The target was the Halobacterial output domain-containing protein from Haloarcula.

Target sequence: MMDNTTEHTGTVQNSETIKTAIKRVIANLEGCPASKLGTLSHCVNITNLNDIVSSNPTPDEKAQSVLFSYCGYEVVVYCDRTIEVTA

Starting binder sequence: PIIHYANINKNYAYIRFKDEKTRDAFVAKMKEIGGKAFTSKVASGDIVADKEDDEIDLAFNSKKARKLFKAVLPEIKKKSPAFSKLKPIYLNQ

Predicted starting complex, target first:
Amino acid sequence: MMDNTTEHTGTVQNSETIKTAIKRVIANLEGCPASKLGTLSHCVNITNLNDIVSSNPTPDEKAQSVLFSYCGYEVVVYCDRTIEVTA
Amino acid sequence: PIIHYANINKNYAYIRFKDEKTRDAFVAKMKEIGGKAFTSKVASGDIVADKEDDEIDLAFNSKKARKLFKAVLPEIKKKSPAFSKLKPIYLNQ
Repeated sequence: MMDNTTEHTGTVQNSETIKTAIKRVIANLEGCPASKLGTLSHCVNITNLNDIVSSNPTPDEKAQSVLFSYCGYEVVVYCDRTIEVTA
Repeated sequence: PIIHYANINKNYAYIRFKDEKTRDAFVAKMKEIGGKAFTSKVASGDIVADKEDDEIDLAFNSKKARKLFKAVLPEIKKKSPAFSKLKPIYLNQ
């Protein structure tokens, strides 16, 4: 097992916006309330995130993603609503 | 300008205002006009809202939620001239 990286995966639930989902995943990793995190729109184009998670992807479109840095993590959001976070 | 960015369509409404006070004024008008129909859909998760700083991000998770916001937004624009320039894009519905 390779222990040099830490990777976490989350999914955007139907009960949340993509912003809420990203902040929830990162807040859990940080062990703090989401309100303590920095403003997400300062790190990524929110429309790009909303567009990717509201699409109806074909299998080929699953490779489409938005990559950005937030709170010291690398975050990847996929059109199948998967969120991958690497420290 | 009091609206710094807006993208409003069938699936979501993302609006960045000049300040938090202006964002709150929009939210207050939305609640006023939408009434119990709006608050019940927020409670059920049919409308999901995220308020952060000077932004509002709304996701519409049902046909009823989309229909409600489509009806409410024009009334907000009528009753609040400050928001009259908001333009939704419903061309593919």

All structures and binding effects reported here were predicted by computation, and none were measured.

The variant changing binder tyrosine 5 to glutamate was predicted to bind more strongly than the starting design. Tyr5, in the first strand, had packed against and hydrogen-bonded to target Thr47, whereas Glu5 made no stable contact. Elsewhere, binder Tyr12 exchanged a hydrogen bond to target Asp51 for packing against Ile18 and Val53, and binder Asn9 bonded to the backbone of target Asn50, although binder Asp50 and Asp57 lost contact with target Lys19. The benefit may therefore have been indirect. This variant became the incumbent, carrying Glu5 forward.

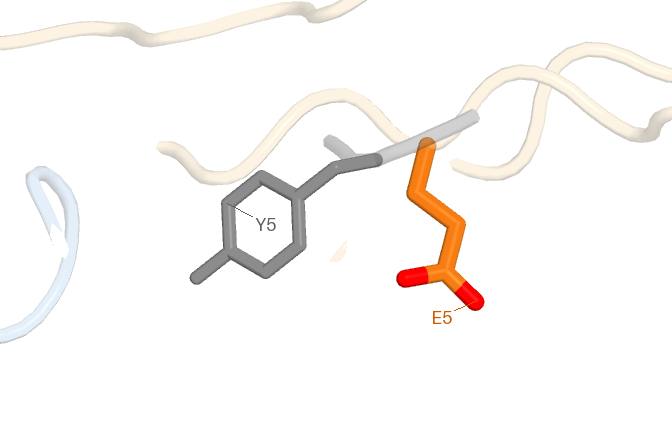
Tyrosine 5 to glutamate, with no target residue near enough to draw; close-ups show old side chains in gray, new ones in orange and target residues in blue. The close-ups each come from a single predicted structure, whose polar contacts are dashed; a bond that most other predictions lack is treated as absent in the text.

According to the prediction, changing binder histidine 4 to leucine, alanine 13 to glycine and proline 81 to leucine made binding far worse than the incumbent's. No reliable pose emerged. Ala13, in the second strand, had only grazed target Asn50, and the other two had no stable contacts, so the interface did not explain the loss.

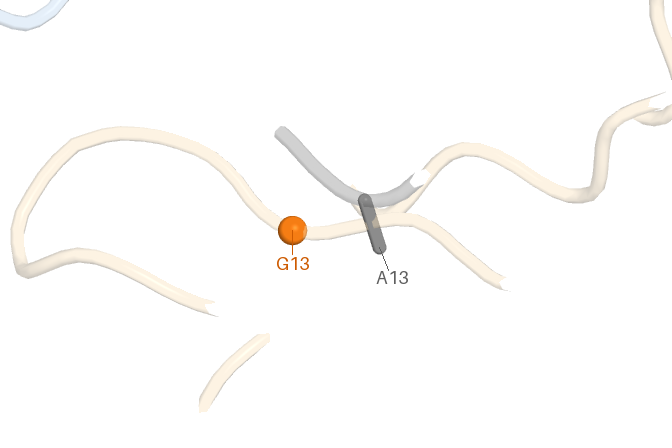
Alanine 13 to glycine, with no target residue near enough to draw.

For the variant changing binder glutamate 52 to alanine, predicted affinity declined sharply, and the complex could not be modelled with confidence. From the third strand, Glu52 had formed salt bridges with Lys19 and Lys23 on a target helix and packed against target Thr39. Alanine has neither the charge nor the reach for those bridges, suggesting that they anchored the binder.

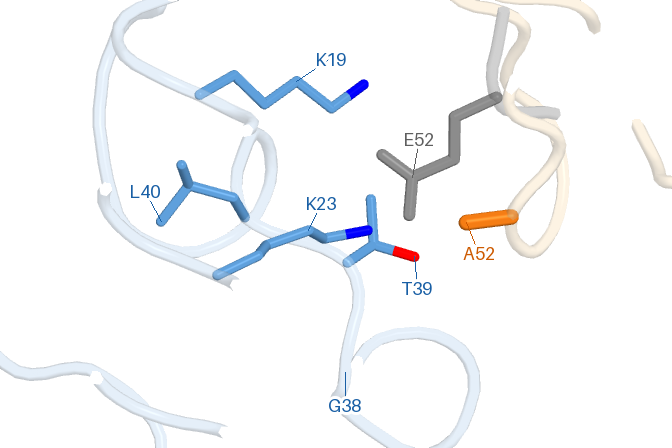
Glutamate 52 to alanine, with target Lys19, Lys23 and Thr39.

Incorporating binder lysine 63 to glutamate greatly reduced computed affinity and left the pose uncertain. Lys63, in the third helix, had no persistent contact with the target. The charge reversal may have acted through the fold or longer-range electrostatics, but the contacts offered no explanation.

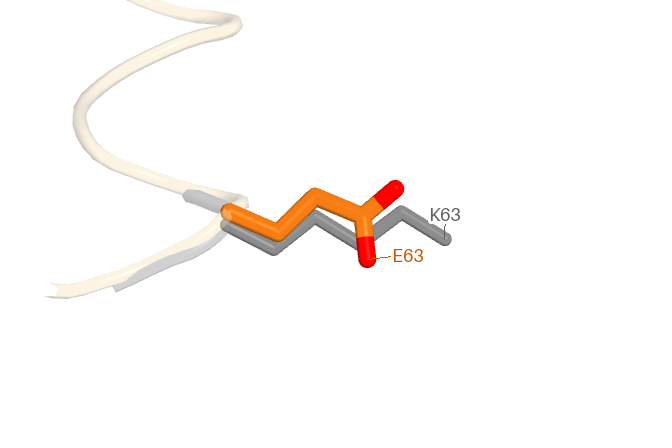
Lysine 63 to glutamate, with no target residue near enough to draw.

The variant changing binder aspartate 57 to glutamine was expected to bind far worse, with no dependable pose. Asp57, in the fourth strand, had packed against target Thr17 and hydrogen-bonded to target Asn50. Glutamine can also hydrogen-bond but is longer and neutral, so this site near target Lys19 appeared to prefer a short acid.

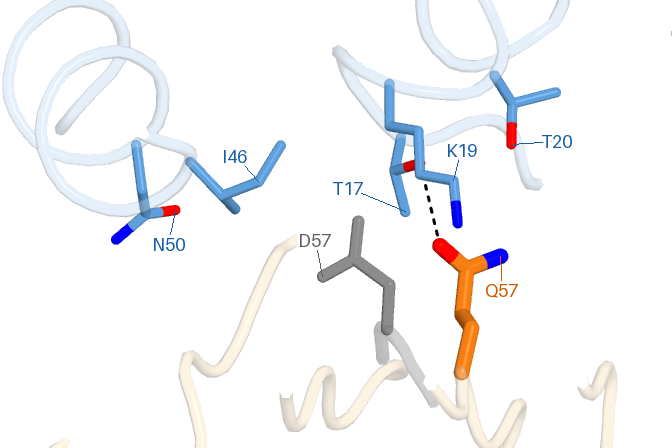
Aspartate 57 to glutamine, with target Thr17, Lys19 and Asn50.

Binding of the variant changing binder lysine 10 to histidine, alanine 59 to glutamine and leucine 91 to asparagine was assessed as weaker than the incumbent's in the model. The original residues had touched the target lightly at most. His10 now hydrogen-bonded to target Asn14 and Ser55 and packed against Ser54 and Arg81, Gln59 bonded to the backbone of target Asn14 and Glu16, and Asn91 rested on target Ser54. However, the pose shifted, separating binder Asn7, Asn9 and Tyr12 from target Thr47, Asn50 and Ile18, respectively. The new contacts apparently did not compensate.

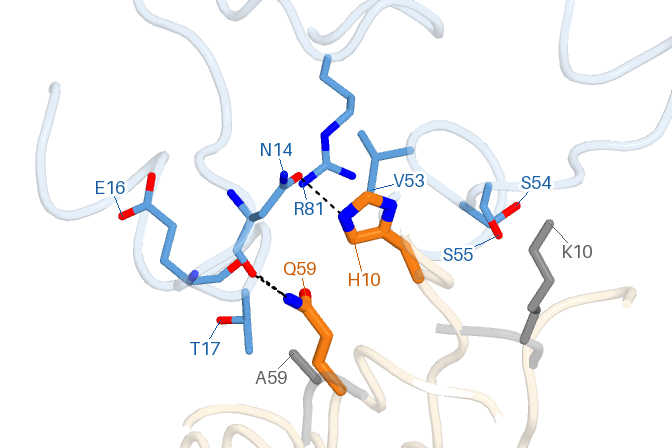
Lysine 10 to histidine and alanine 59 to glutamine, with target Asn14, Glu16, Thr17, Ser54, Ser55 and Arg81.

According to the prediction, the variant changing binder tyrosine 12 to methionine, glutamate 52 to tyrosine and glutamate 55 to threonine bound far worse, without a credible pose. Tyr12, in the second strand, had packed against target Ile18, Asn50 and Val53 and hydrogen-bonded to Arg81. Glu55, in the fourth, had paired with target Lys19 and hydrogen-bonded to Ser41. The ring, its hydroxyl and both acids facing Lys19 were removed together, so their contributions could not be separated.

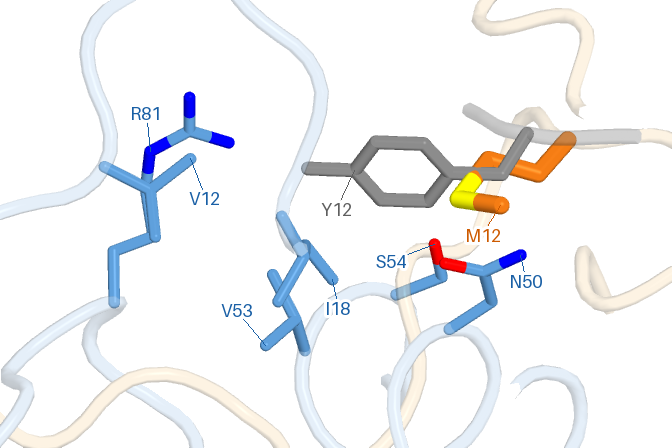
Tyrosine 12 to methionine, with target Ile18, Asn50, Val53 and Arg81.

For the variant changing binder valine 48, glutamate 52 and aspartate 53 each to tyrosine, modelled affinity fell steeply, and the binder could not be reliably placed. Val48, in the third strand, had packed against target Ser15 and Glu16, and the loop residue Asp53 had hydrogen-bonded to target Thr39. The rings may have crowded these sites, although losing the Glu52 charge could have sufficed, given the alanine result.

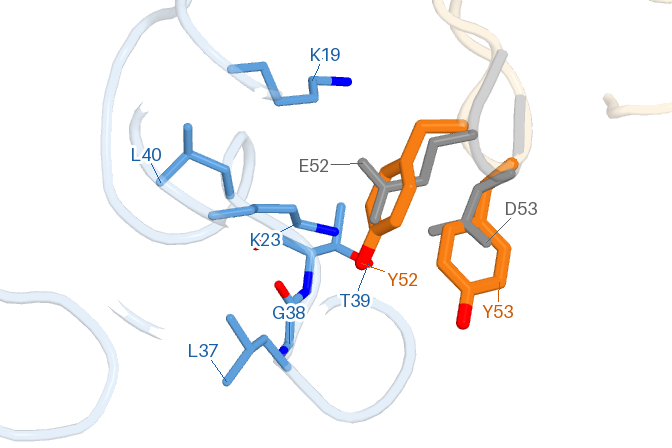
Glutamate 52 and aspartate 53 to tyrosine, with target Lys19, Lys23 and Thr39.

Incorporating binder lysine 10 to arginine, asparagine 11 to phenylalanine and glycine 45 to isoleucine markedly reduced predicted affinity, leaving no trustworthy pose. Among these loop residues, only Asn11 had brushed the target, at Ser54. Lost contacts therefore explained little, although replacing glycine or asparagine can strain a turn.

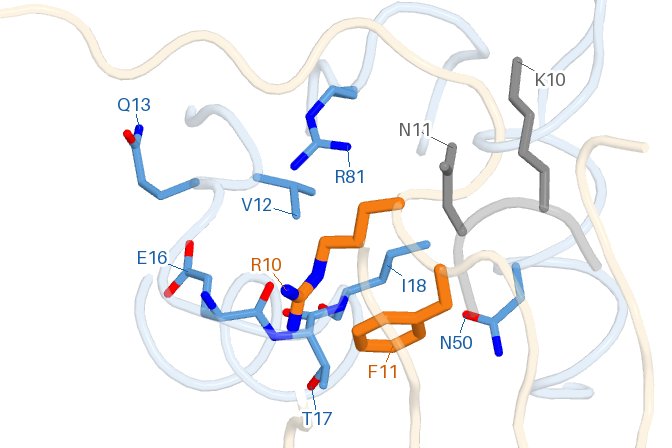
Lysine 10 to arginine and asparagine 11 to phenylalanine, with target Val12, Gln13, Glu16 and Arg81.

The variant changing binder asparagine 9 to aspartate, alanine 13 to serine and aspartate 57 to valine was computed to bind far worse, and its placement was unresolved. The loop residue Asn9 had hydrogen-bonded to target Ser54 and the Asn50 backbone, and aspartate lacks its amide donor. Ser13 added a hydroxyl at a marginal contact, while Val57 could not reproduce the side-chain hydrogen bonding of Asp57. The result fitted a preference for aspartate at 57 without isolating it.

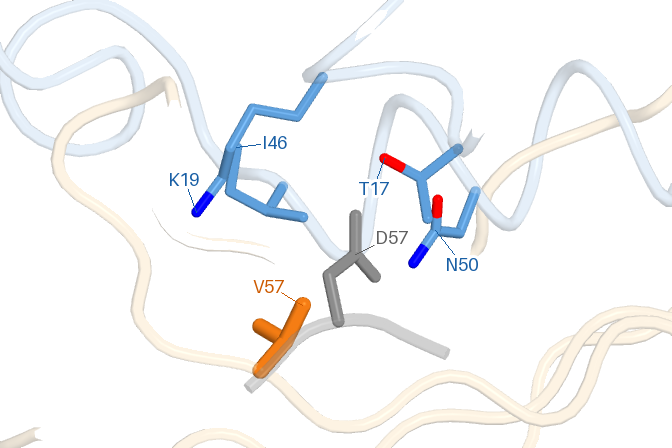
Aspartate 57 to valine, with target Thr17, Lys19, Ile46 and Asn50.

Binding of the variant changing binder alanine 13 to glycine, lysine 51 to serine and lysine 64 to alanine was predicted to be stronger than the incumbent's. Gly13 still only grazed target Asn50, and positions 51 (third strand) and 64 (third helix) made no stable contact before or after. Binder Asp57 regained packing against target Lys19, while binder Val48 lost target Glu16. Removing two positive charges may have eased the approach to the target's lysines, but no single replacement could be credited. The earlier loss with Gly13 now seemed more likely to involve the accompanying leucines. This variant became the incumbent, and all three replacements were carried forward.

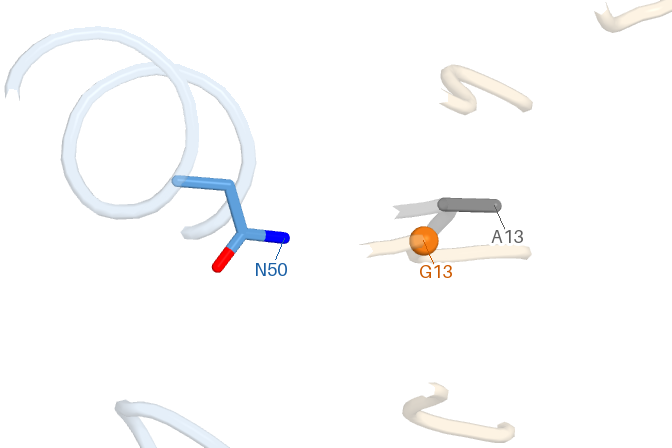
Alanine 13 to glycine, with target Asn50.

According to the prediction, the variant changing binder glutamate 5 to threonine, valine 48 to arginine and alanine 59 to threonine bound far worse, with no convincing pose. In the incumbent, Glu5 now hydrogen-bonded to target Thr47, while Val48 and Ala59 packed against Ser15 and Thr17 in a target loop. The shorter Thr5 may have missed its partner, or the larger residues at 48 and 59 may have crowded that loop.

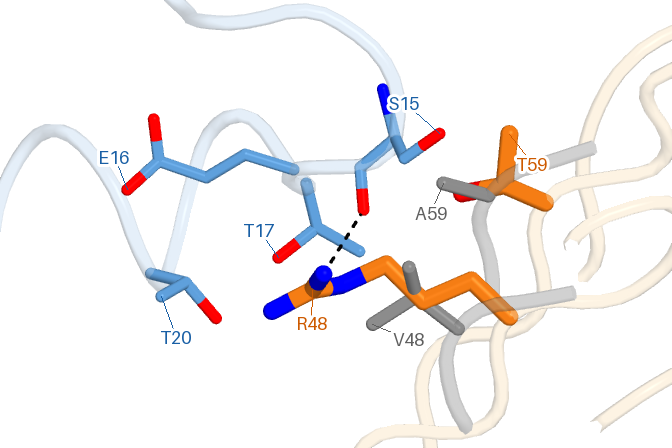
Valine 48 to arginine and alanine 59 to threonine, with target Ser15, Glu16, Thr17 and Thr20.

For the variant changing binder proline 1 to glycine, predicted affinity held about steady. Neither residue at this terminus engaged the target, and renewed packing of binder Val48 against target Glu16 brought no evident benefit. The incumbent was retained.

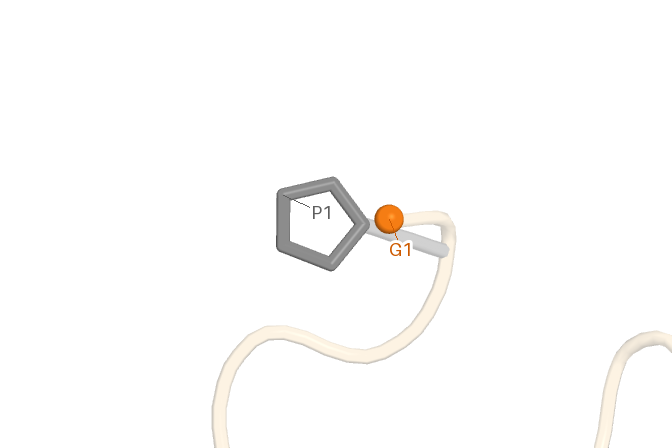
Proline 1 to glycine, with no target residue near enough to draw.

Incorporating binder tyrosine 12 to methionine, tyrosine 14 to valine and glutamate 52 to threonine severely reduced modelled affinity and gave no reliable pose. Tyr14, in the second strand, had packed against target Ile46, which valine might not reach. The broad packing of Tyr12 and the salt bridges of Glu52 were also at stake, so the cause remained ambiguous.

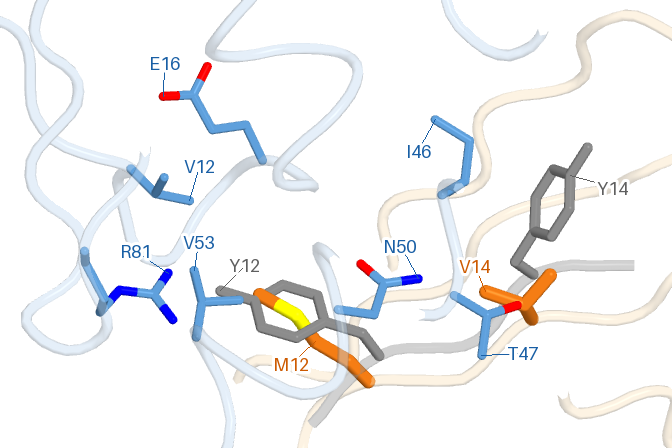
Tyrosine 12 to methionine and tyrosine 14 to valine, with target Ile46, Asn50, Val53 and Arg81.

The variant changing binder lysine 77 to leucine was expected to bind about as well as the incumbent, which was kept. Neither side chain at this third-helix position made a stable target contact. Removing a positive charge was thus not beneficial everywhere.

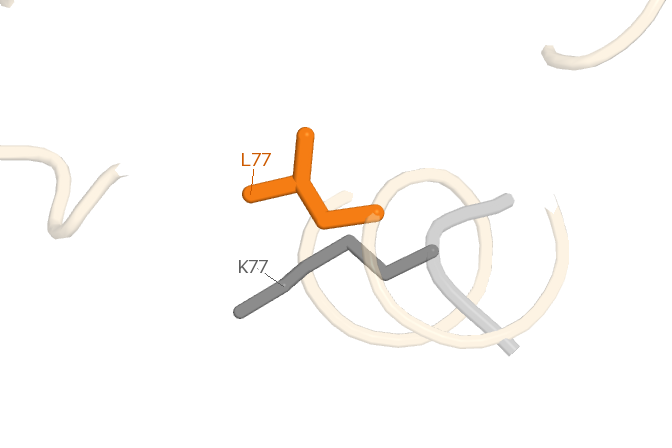
Lysine 77 to leucine, with no target residue near enough to draw.

Binding of the variant changing binder lysine 10 to alanine, tyrosine 14 to isoleucine and glutamate 55 to glutamine was computed to be far weaker than the incumbent's, with the pose undetermined. Lys10 had only skimmed target Ser55. The likelier causes were loss of the ring against target Ile46 and loss of the salt bridge to target Lys19, which neutral glutamine cannot form.

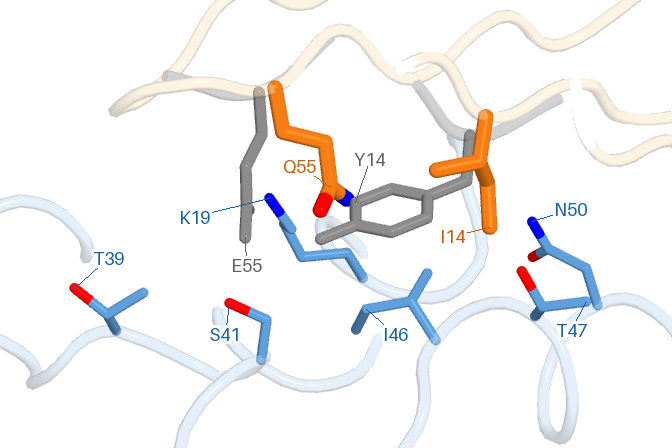
Tyrosine 14 to isoleucine and glutamate 55 to glutamine, with target Lys19, Ser41 and Ile46.

The best design overall combined tyrosine 5 to glutamate, alanine 13 to glycine, lysine 51 to serine and lysine 64 to alanine. It was predicted to bind far better than the starting design, through a confidently modelled interface.

Final binder sequence: PIIHEANINKNYGYIRFKDEKTRDAFVAKMKEIGGKAFTSKVASGDIVADSEDDEIDLAFNSKAARKLFKAVLPEIKKKSPAFSKLKPIYLNQ

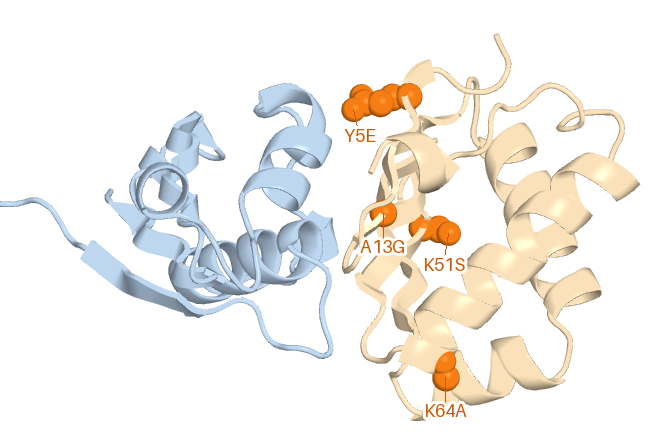
The final complex, with the target in pale blue, the binder in pale orange and side chains differing from the start as orange spheres.

The predictions favored an acidic binder surface facing target Lys19 and Lys23. Binder Glu52 bridged both lysines, while Glu55 and Asp57 also paired with Lys19, and single replacements supported the importance of Glu52 and Asp57. Aromatic residues appeared suited to binder position 12, against target Thr17, Ile18, Asn50 and Val53, and position 14, against target Ile46, although neither was tested alone. Compact side chains at binder positions 48 and 59 fitted the target loop at Ser15 and Thr17. Around these, binder Glu5, Asn9, Asp50, Asp53 and Asn61 hydrogen-bonded to target Thr47, Asn50, Thr20, Thr39 and Asn14, respectively.

The predictions argued against neutralizing the central acids or reversing the charge of binder Lys63. With less certainty, they also disfavored removing the rings at 12 and 14, enlarging residues 48 and 59, and adding contacts at the cost of the established pose.